Researcher: The target is a response regulator receiver protein from Chthoniobacter, possibly just one domain of it: MNTNSEHGGRLKVLVVDDEPTILFTLKRILEHAGYEVHTAQSGREGWQTFQQGQWDLVTLDRSMPEMNGEEVAAEIRRVAPKTPIVLITGFTGAVVRTWLFDAILGKPFRPAELLDHLRLVLAKYAQPTQRQVA

The starting nanobody is: QVKLQESGGGLVQPGGSLRLSCASSVPITIFKYMGWYRQAPGKQRELVAGIWRDGITNYADSVKGRFTISRDDAKNTVFLQMNSLTTEDTAVYYCNAELALTGLLIFYWGQGTQVTVSS

Folding the sequences together gives this model.
Amino acid sequence: MNTNSEHGGRLKVLVVDDEPTILFTLKRILEHAGYEVHTAQSGREGWQTFQQGQWDLVTLDRSMPEMNGEEVAAEIRRVAPKTPIVLITGFTGAVVRTWLFDAILGKPFRPAELLDHLRLVLAKYAQPTQRQVA
Amino acid sequence: QVKLQESGGGLVQPGGSLRLSCASSVPITIFKYMGWYRQAPGKQRELVAGIWRDGITNYADSVKGRFTISRDDAKNTVFLQMNSLTTEDTAVYYCNAELALTGLLIFYWGQGTQVTVSS
């Protein structure tokens, strides 16, 4: 019996960015791809929203006033160490506390690149699978 | 599925030695960089030693001359030889690997292995 009864459930994603246009764009791209997407316009709102649910993935912008992406990630790691966290930034080489994140996604990207990259990050947490190599 | 498994930790007296191993479930040649980090209670995680795919190494100042990182691509394993241990080396040691793709850095971490230096 090798059935996955949870197959095809929608993955729940929290997107945190203080720029409303970016949030709108990311939400539409990810929803079109079948994710359940929630947004937050600040690090504090992101942290509050995180605490109110269970999440399959969190994406964080790096630079946000008052509570930046590294600070949000640190709080999430303290209470949910296995939740995948992706940092989205225009300068990937400046991240110092890399252990807070599962991946760093560089700006700019096209919608297809975003989706492909998120699929790769989520694959880190898939159960061991048989190799399916063409 | 990439999985990193540390081993070799334990209790050792000051001045003693330990050798940590990090076994990878995939060829380690796919990683741009692998390394060891450590975290003592109440402290931030810090880099201890790293090794690039081409064999170039780097070390934290606190461990230079005492610790040696090496890799065995045939065994898919990275090692940390730790000599002249002091109580200040007591920490959980984590194996790390970095996979670099265009526009994406993916980080993999082991579960950690405890090193305790005490008399």
């Amino acid at each position: 019996m090798n059935t996955n009864s949870e197959h095809g459930g929608r993955l729940k994603v929290l997107v945190v960015d203080d720029e409303p246009t970016i949030l709108f764009t990311l939400k539409r791209i990810l929803e079109h791809a079948g994710y359940e997407v929630h947004t937050a316009q600040s690090g504090r709102e992101g942290w509050q929203t995180f605490q109110q649910g269970q999440w399959d993935l969190v994406t964080l912008d790096r630079s946000m006033p008052e509570m930046n992406g590294e600070e949000v990630a640190a709080e999430i790691r303290r209470v949910a160490p296995k939740t995948p966290i992706v940092l989205i930034t225009g300068f990937t080489g400046a991240v110092v506390r890399t252990w807070l994140f599962d991946a760093i996604l560089g700006k700019p990207f096209r919608p297809a690149e975003l989706l492909d990259h998120l699929r790769l990050v989520l694959a880190k947490y898939a159960q061991p699978t048989q190799r399916q190599v063409a | 599925q990439v999985k990193l498994q540390e081993s070799g930790g334990g209790l050792v007296q000051p001045g003693g030695s330990l050798r940590l191993s990090c076994a990878s479930s995939v060829p380690i040649t796919i990683f741009k960089y692998m390394g060891w980090y450590r975290q003592a209670p109440g402290k931030q995680r810090e880099l201890v030693a790293g090794i690039w795919r081409d064999g170039i190494t780097n070390y934290a100042d606190s461990v230079k001359g005492r610790f040696t990182i090496s890799r065995d691509d045939a065994k898919n394993t990275v090692f940390l030889q730790m000599n002249s241990l002091t109580t200040e080396d007591t920490a959980v040691y984590y194996c790390n690997a970095e996979l670099a793709l265009t526009g994406l850095l993916i980080f993999y971490w082991g579960q950690g292995t405890q090193v305790t230096v005490s008399s």

Where does it sit?

Modeller: Its CDR3 runs along the target's strand from A103 to G106, pairing backbone to backbone, and lies against the helix bearing H117, L120 and K124. Nanobody framework residues R45 and W109 rest on target W99. Numbering is sequential along each chain, not an antibody scheme. All structures here, and all verdicts on whether binding rises, falls or holds, are computed rather than measured.

Researcher: Take the nanobody variant G103N/L105T. In the parent, meaning the best design so far, these residues make backbone hydrogen bonds to target G106 and I104, respectively.

Modeller: It is predicted to boost binding and becomes the parent. Both bonds persist, though the nanobody's T102 loses its bond to target H117. The new asparagine packs on target G106 and hydrogen-bonds to H117 and the backbone of G106 and P108. That probably helps anchor the loop, but the threonine may contribute too.

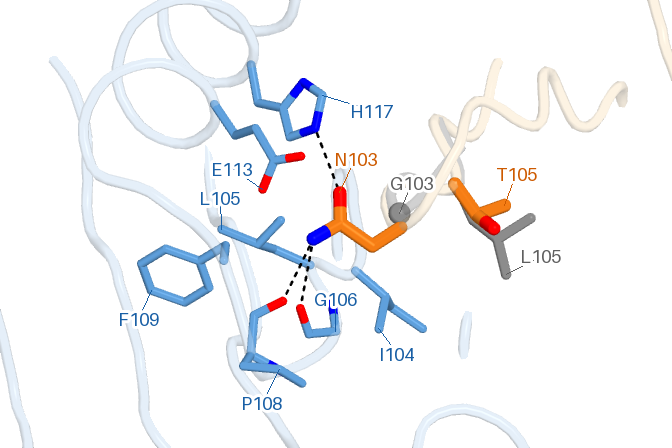
G103N/L105T near target I104, G106, P108 and H117, with old side chains gray, new ones orange and target residues blue. The close-ups each come from a single predicted structure, whose polar contacts are dashed; a bond that most other predictions lack is treated as absent in the text.

Researcher: What about I106R/F107L? The isoleucine packs on target K124. The phenylalanine lies against target T98, A103 and I104, while its backbone bonds to D102 and K124.

Modeller: Predicted binding diminishes sharply, and no reliable pose emerges. Arginine would bring positive charge near the target's lysine, and leucine offers less surface than the ring. Either could be responsible.

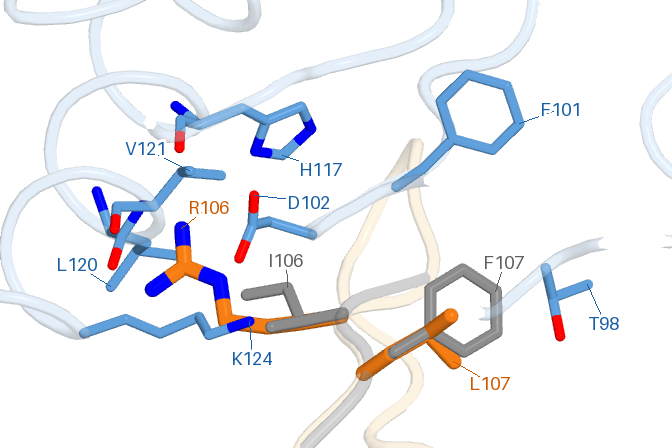
I106R/F107L overlaid on the parent's pose, near target T98, D102, L120 and K124.

Researcher: And T105S/Y108P? The threonine pairs with target I104 through its backbone, and the tyrosine packs on target K124.

Modeller: The pair is predicted to diminish binding greatly, leaving the placement uncertain. Proline removes the ring and constrains the backbone, while serine favors an extended strand less than threonine does. Both might unsettle the pairing.

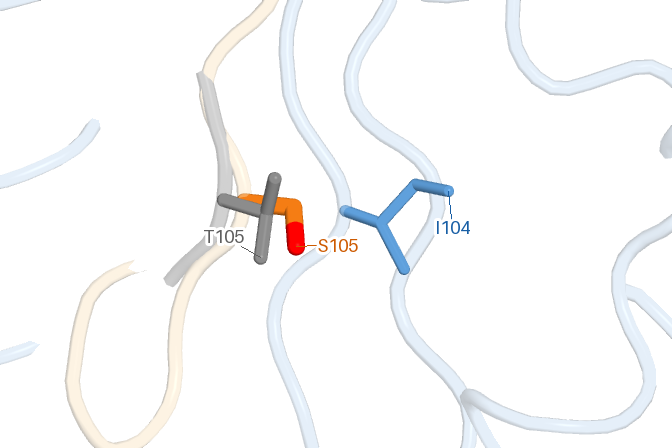
T105S beside target I104.

Researcher: How does N103F/L104K fare? The asparagine bonds to target G106, P108 and H117, and the leucine rests on target L105 and H117.

Modeller: Modelled binding diminishes steeply, with no trustworthy arrangement of the complex. Phenylalanine has no side-chain hydrogen bonds to offer, and lysine would put a charge against a largely nonpolar patch.

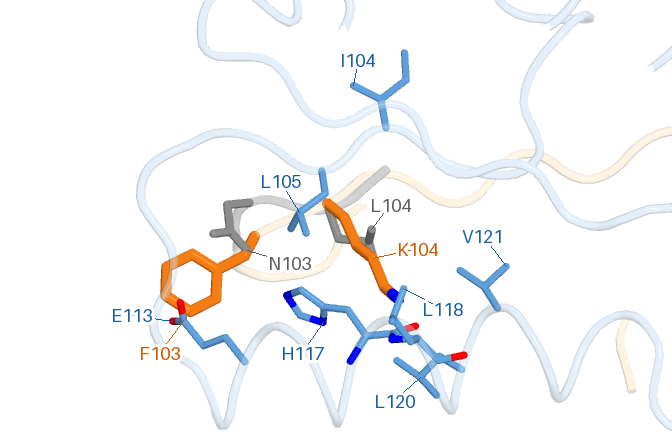
N103F/L104K overlaid on the parent's pose, near target L105, E113 and H117.

Researcher: Consider L104F/F107V, changing the leucine on target L105 and H117 and the ring on target T98, A103 and I104.

Modeller: This is expected to diminish binding markedly. The new phenylalanine keeps the leucine's partners and adds target A103. Valine retains the backbone bonds but packs only on target D102, and the nanobody's N103 loses its bond to target H117. Valine may be too short to replace the ring.

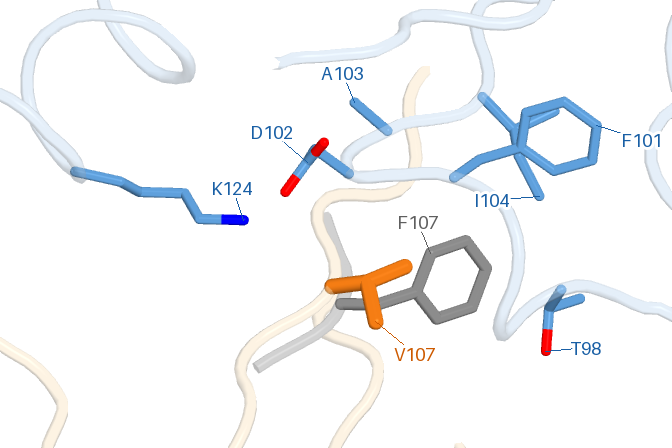
F107V among target T98, D102, A103 and I104.

Researcher: What of I106R/F107N, at the isoleucine beside target K124 and that same ring?

Modeller: Binding is predicted to diminish severely, and the nanobody finds no dependable position. Two hydrophobic side chains become polar, plausibly costing packing. Arginine has now appeared twice at this position, but never alone, so its share is unknown.

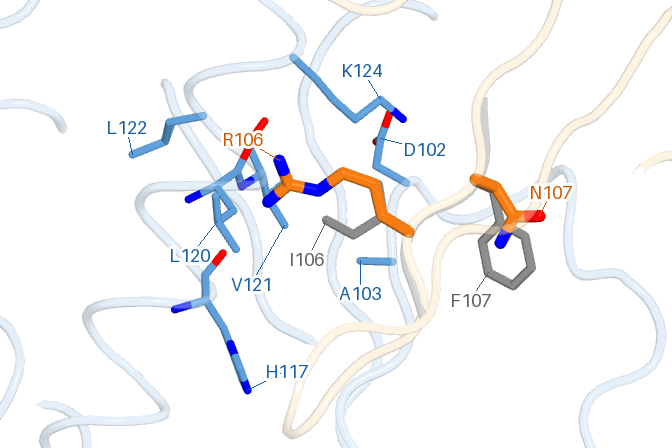
I106R/F107N overlaid on the parent's pose, near target D102, A103, L120 and K124.

Researcher: Then L104N/Y108P? The leucine covers target L105 and H117, and the tyrosine meets target K124.

Modeller: It greatly diminishes predicted binding, and the pose is unresolved. An amide is probably a poor partner for the target's leucine, and proline again removes a ring along with a backbone hydrogen-bond donor.

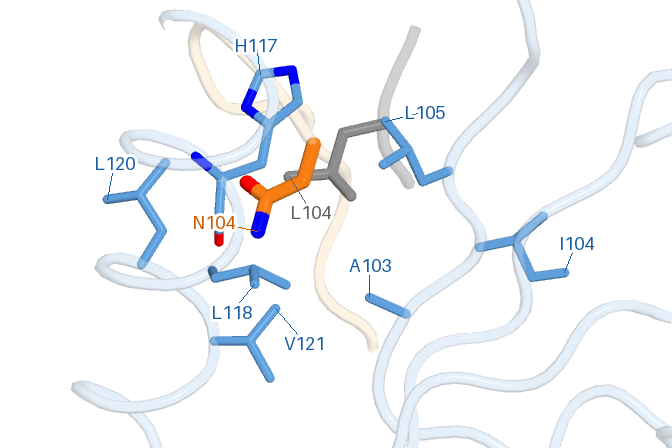
L104N overlaid on the parent's pose, near target L105, H117 and V121.

Researcher: What happens with T105W/F107W? The threonine pairs with target I104, and the phenylalanine packs on that residue, T98 and A103.

Modeller: Computed binding diminishes by a wide margin, without a credible pose. Residues two apart on a strand point the same way, so two tryptophans might crowd each other or the target.

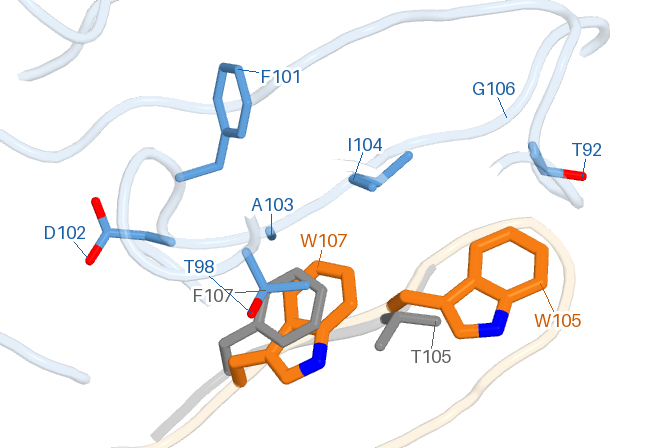
T105W/F107W near target T92, T98, A103 and I104.

Researcher: And L101S/N103Y? The leucine only grazes target L120, while the asparagine bonds to target G106, P108 and H117.

Modeller: They are predicted to diminish binding strongly. Serine makes no lasting target contact, and tyrosine keeps only the backbone pairing with target G106. Losing the asparagine's other bonds is a likely cost, though the leucine might also support the loop.

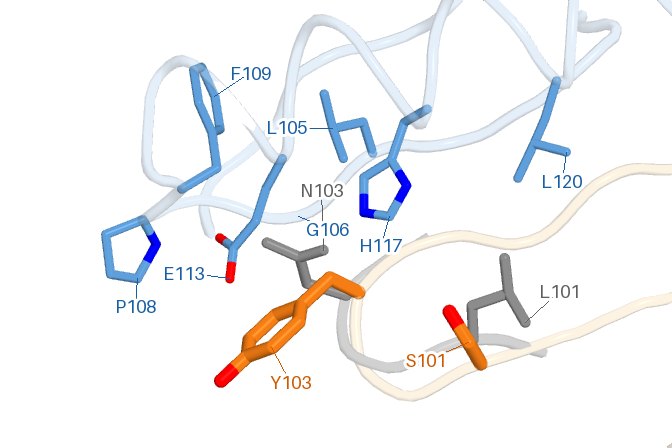
L101S/N103Y near target G106, P108, H117 and L120.

Researcher: What about F107R/Y108F, replacing the ring on target T98, A103 and I104 and the tyrosine on target K124?

Modeller: Expected binding diminishes substantially. The new phenylalanine still packs on target K124. Arginine hydrogen-bonds to target T98 and the F101 backbone and packs on T98, W99 and D102, but leaves A103 and I104. The nanobody's R45 also loses target W99, and its N103 loses the bond to H117. The new polar contacts apparently don't repay those losses.

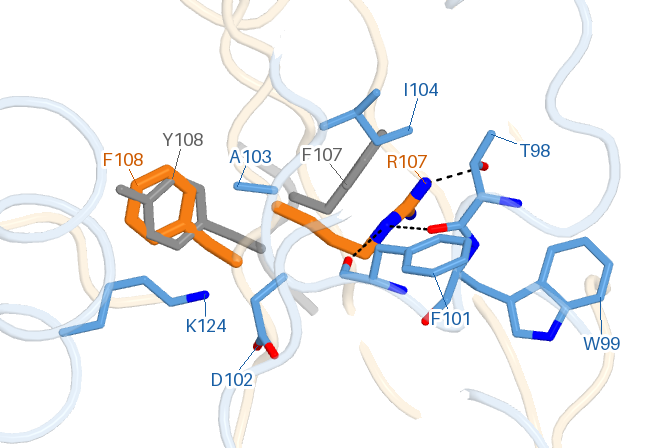
F107R/Y108F near target T98, W99, F101 and K124.

Researcher: How about I56S/T102S? Neither old residue, in CDR2 and CDR3 respectively, touches the target consistently.

Modeller: This variant is predicted to boost binding and takes over as the parent. The nanobody's S56 makes no stable contact, and its S102 just brushes target E113. The contacts don't explain the gain, and neither mutation can be credited separately.

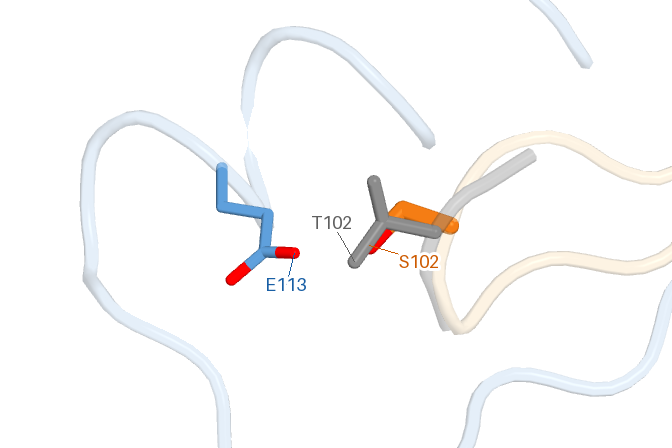
T102S beside target E113.

Researcher: Now L104V/Y108F, where the leucine packs on target L105 and H117 and the tyrosine on target K124?

Modeller: Predicted binding diminishes heavily, although both replacements keep those partners. The nanobody's I106 gains packing on target L120, while its N103 stops packing on target G106. Shorter valine may shift the loop, or the tyrosine's hydroxyl may matter, but the contacts say little about so large a loss.

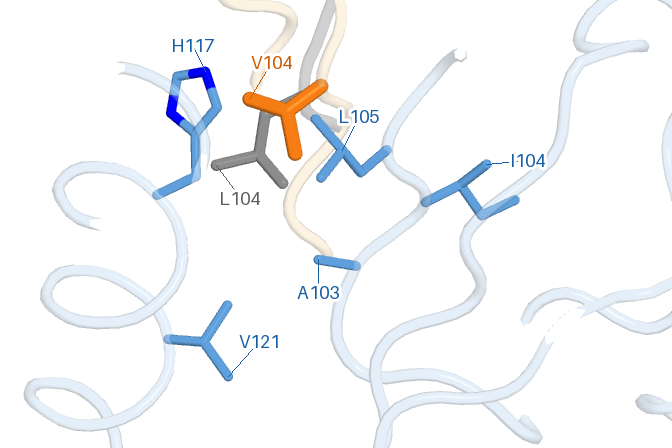
L104V near target L105, H117 and V121.

Researcher: And N103L/F107R? These replace the asparagine bonded to target G106, P108 and H117 and the ring on target T98, A103 and I104.

Modeller: Together they are predicted to diminish binding drastically, and no convincing pose remains. Leucine resembles asparagine in size but lacks its polar amide, and arginine puts charge where a ring packed. Both ends of the paired stretch may loosen.

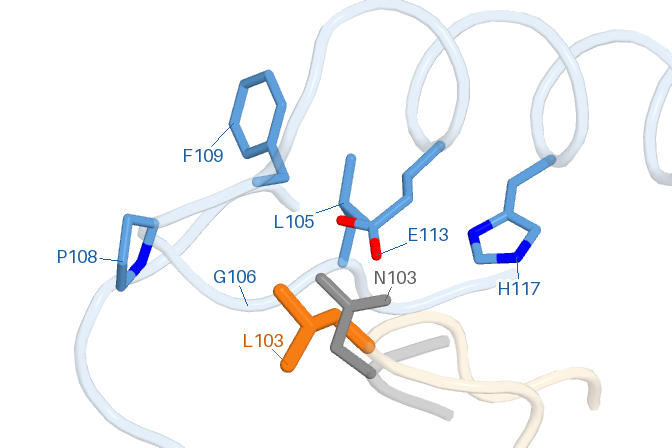
N103L near target G106, P108 and H117.

Researcher: What does N103G/I106L do? It changes that same asparagine and an isoleucine that, in this parent, lightly touches target D102, A103, L120 and K124.

Modeller: It diminishes modelled binding greatly. Glycine keeps just the backbone pairing with target G106, and the new leucine packs on target V121. Neighboring residues pick up contacts with target D102, H117 and L120, but these seemingly can't offset losing the amide or changing the isoleucine's shape.

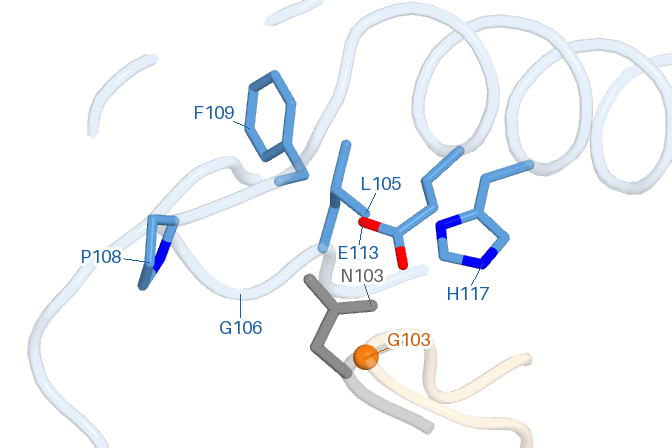
N103G near target G106, P108 and H117.

Researcher: Consider I106F/F107Y, at that lightly touching isoleucine and the ring on target T98, A103 and I104.

Modeller: Binding is predicted to diminish considerably. Yet the new phenylalanine packs on target A103, L120, V121 and K124, and tyrosine keeps all the old ring's contacts. Crowding or a poorly accommodated hydroxyl is conceivable, but the contacts themselves offer no explanation.

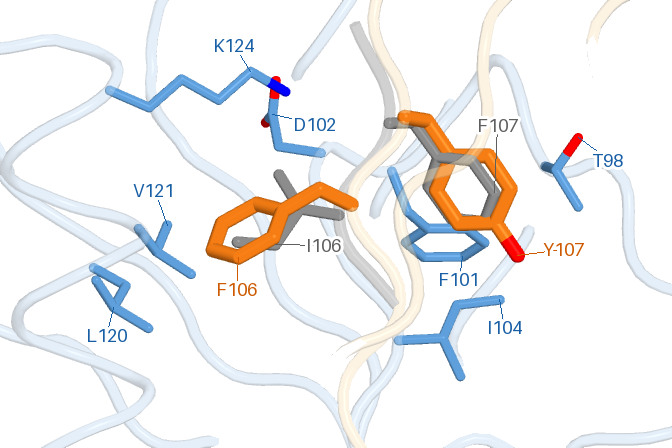
I106F/F107Y near target T98, I104, L120, V121 and K124.

Researcher: What about S102G/N103H? The serine skims target E113, and the asparagine bonds to target G106, P108 and H117.

Modeller: Predicted binding diminishes, though less steeply than in the previous variant. Glycine has no regular target contact. Histidine keeps the pairing and packing with target G106 and the bond to P108, but lacks the second G106 bond and the one to H117. It seems a partial substitute, and glycine may also loosen the loop.

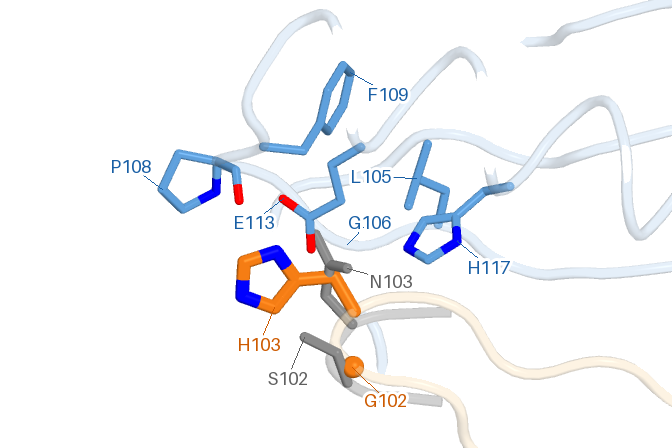
S102G/N103H near target G106, P108, E113 and H117.

Researcher: And N103D/I106F, changing the asparagine at target G106, P108 and H117 and the isoleucine near target L120 and K124?

Modeller: The pair is expected to diminish binding sharply, with no well-defined pose. Aspartate's side chain cannot donate hydrogen bonds to backbone carbonyls, and it brings negative charge near target E113. The bulkier phenylalanine may share the blame.

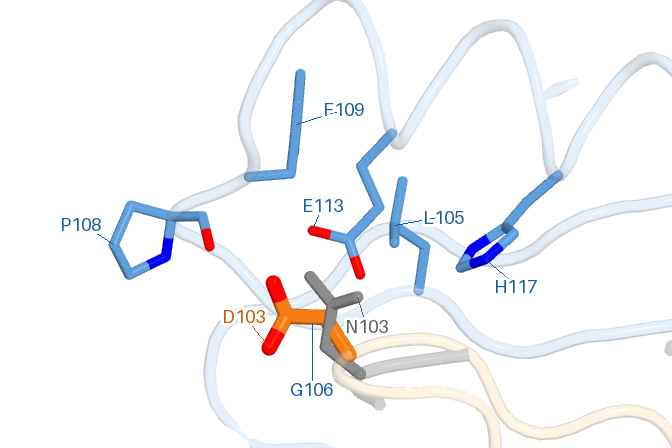
N103D near target G106, P108, E113 and H117.

Researcher: How does L101A/T105L fare? The leucine glances off target H117 and L120, and the threonine pairs with target I104.

Modeller: It is predicted to diminish binding, although the faint contacts and the backbone pairing survive. Threonine's preference for strands might matter, as might the old leucine's support of the loop, but the contacts don't settle it.

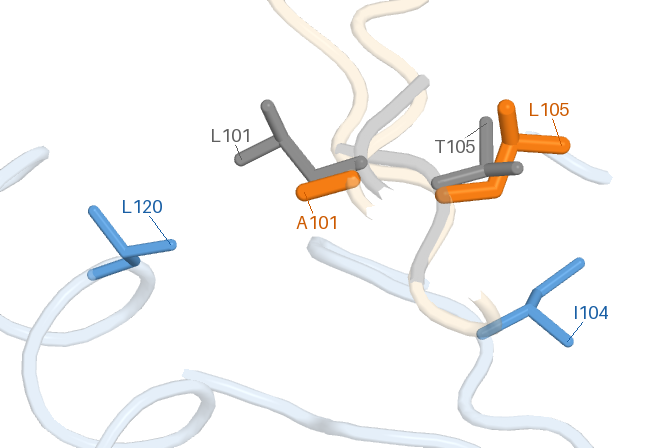
L101A/T105L near target I104 and L120.

Researcher: Which design comes out best overall?

Modeller: The one carrying G103N/L105T and I56S/T102S. Together these are predicted to boost binding greatly over the start, with moderate confidence in the modelled interface. Its sequence is: QVKLQESGGGLVQPGGSLRLSCASSVPITIFKYMGWYRQAPGKQRELVAGIWRDGSTNYADSVKGRFTISRDDAKNTVFLQMNSLTTEDTAVYYCNAELALSNLTIFYWGQGTQVTVSS

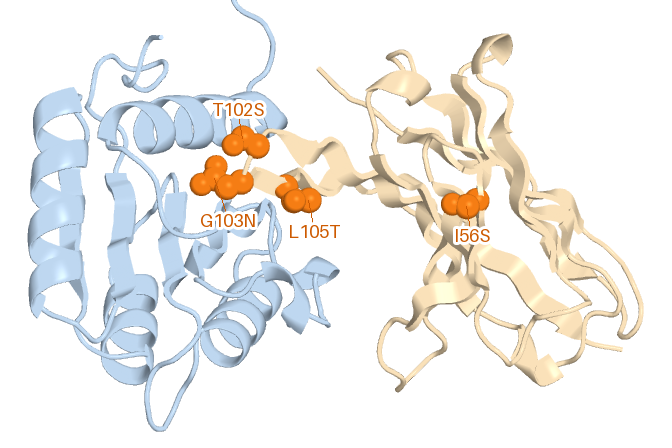
The whole final complex, with the target pale blue, the nanobody pale orange and side chains that differ from the start as orange spheres.

Researcher: So what does this target want from a binder?

Modeller: The predictions favor a CDR3 that pairs with the target backbone at D102, I104 and G106. On the nanobody, they favor asparagine at 103 for hydrogen bonds to target G106, P108 and H117, leucine at 104 against target L105 and H117, and strand-friendly threonine at 105. A medium-sized hydrophobic isoleucine suits 106, phenylalanine at 107 covers target T98, A103 and I104, and tyrosine at 108 lies on target K124. Framework Y37, R45 and W109 pack on target W99, and the serines at 56 and 102 stay without a clear structural reason.

The predictions disfavor charge at nanobody positions 103, 104, 106 and 107, proline at 108, and extra bulk along the paired stretch, even where it adds contacts. Since the mutations all come in pairs, each single-position preference remains an inference.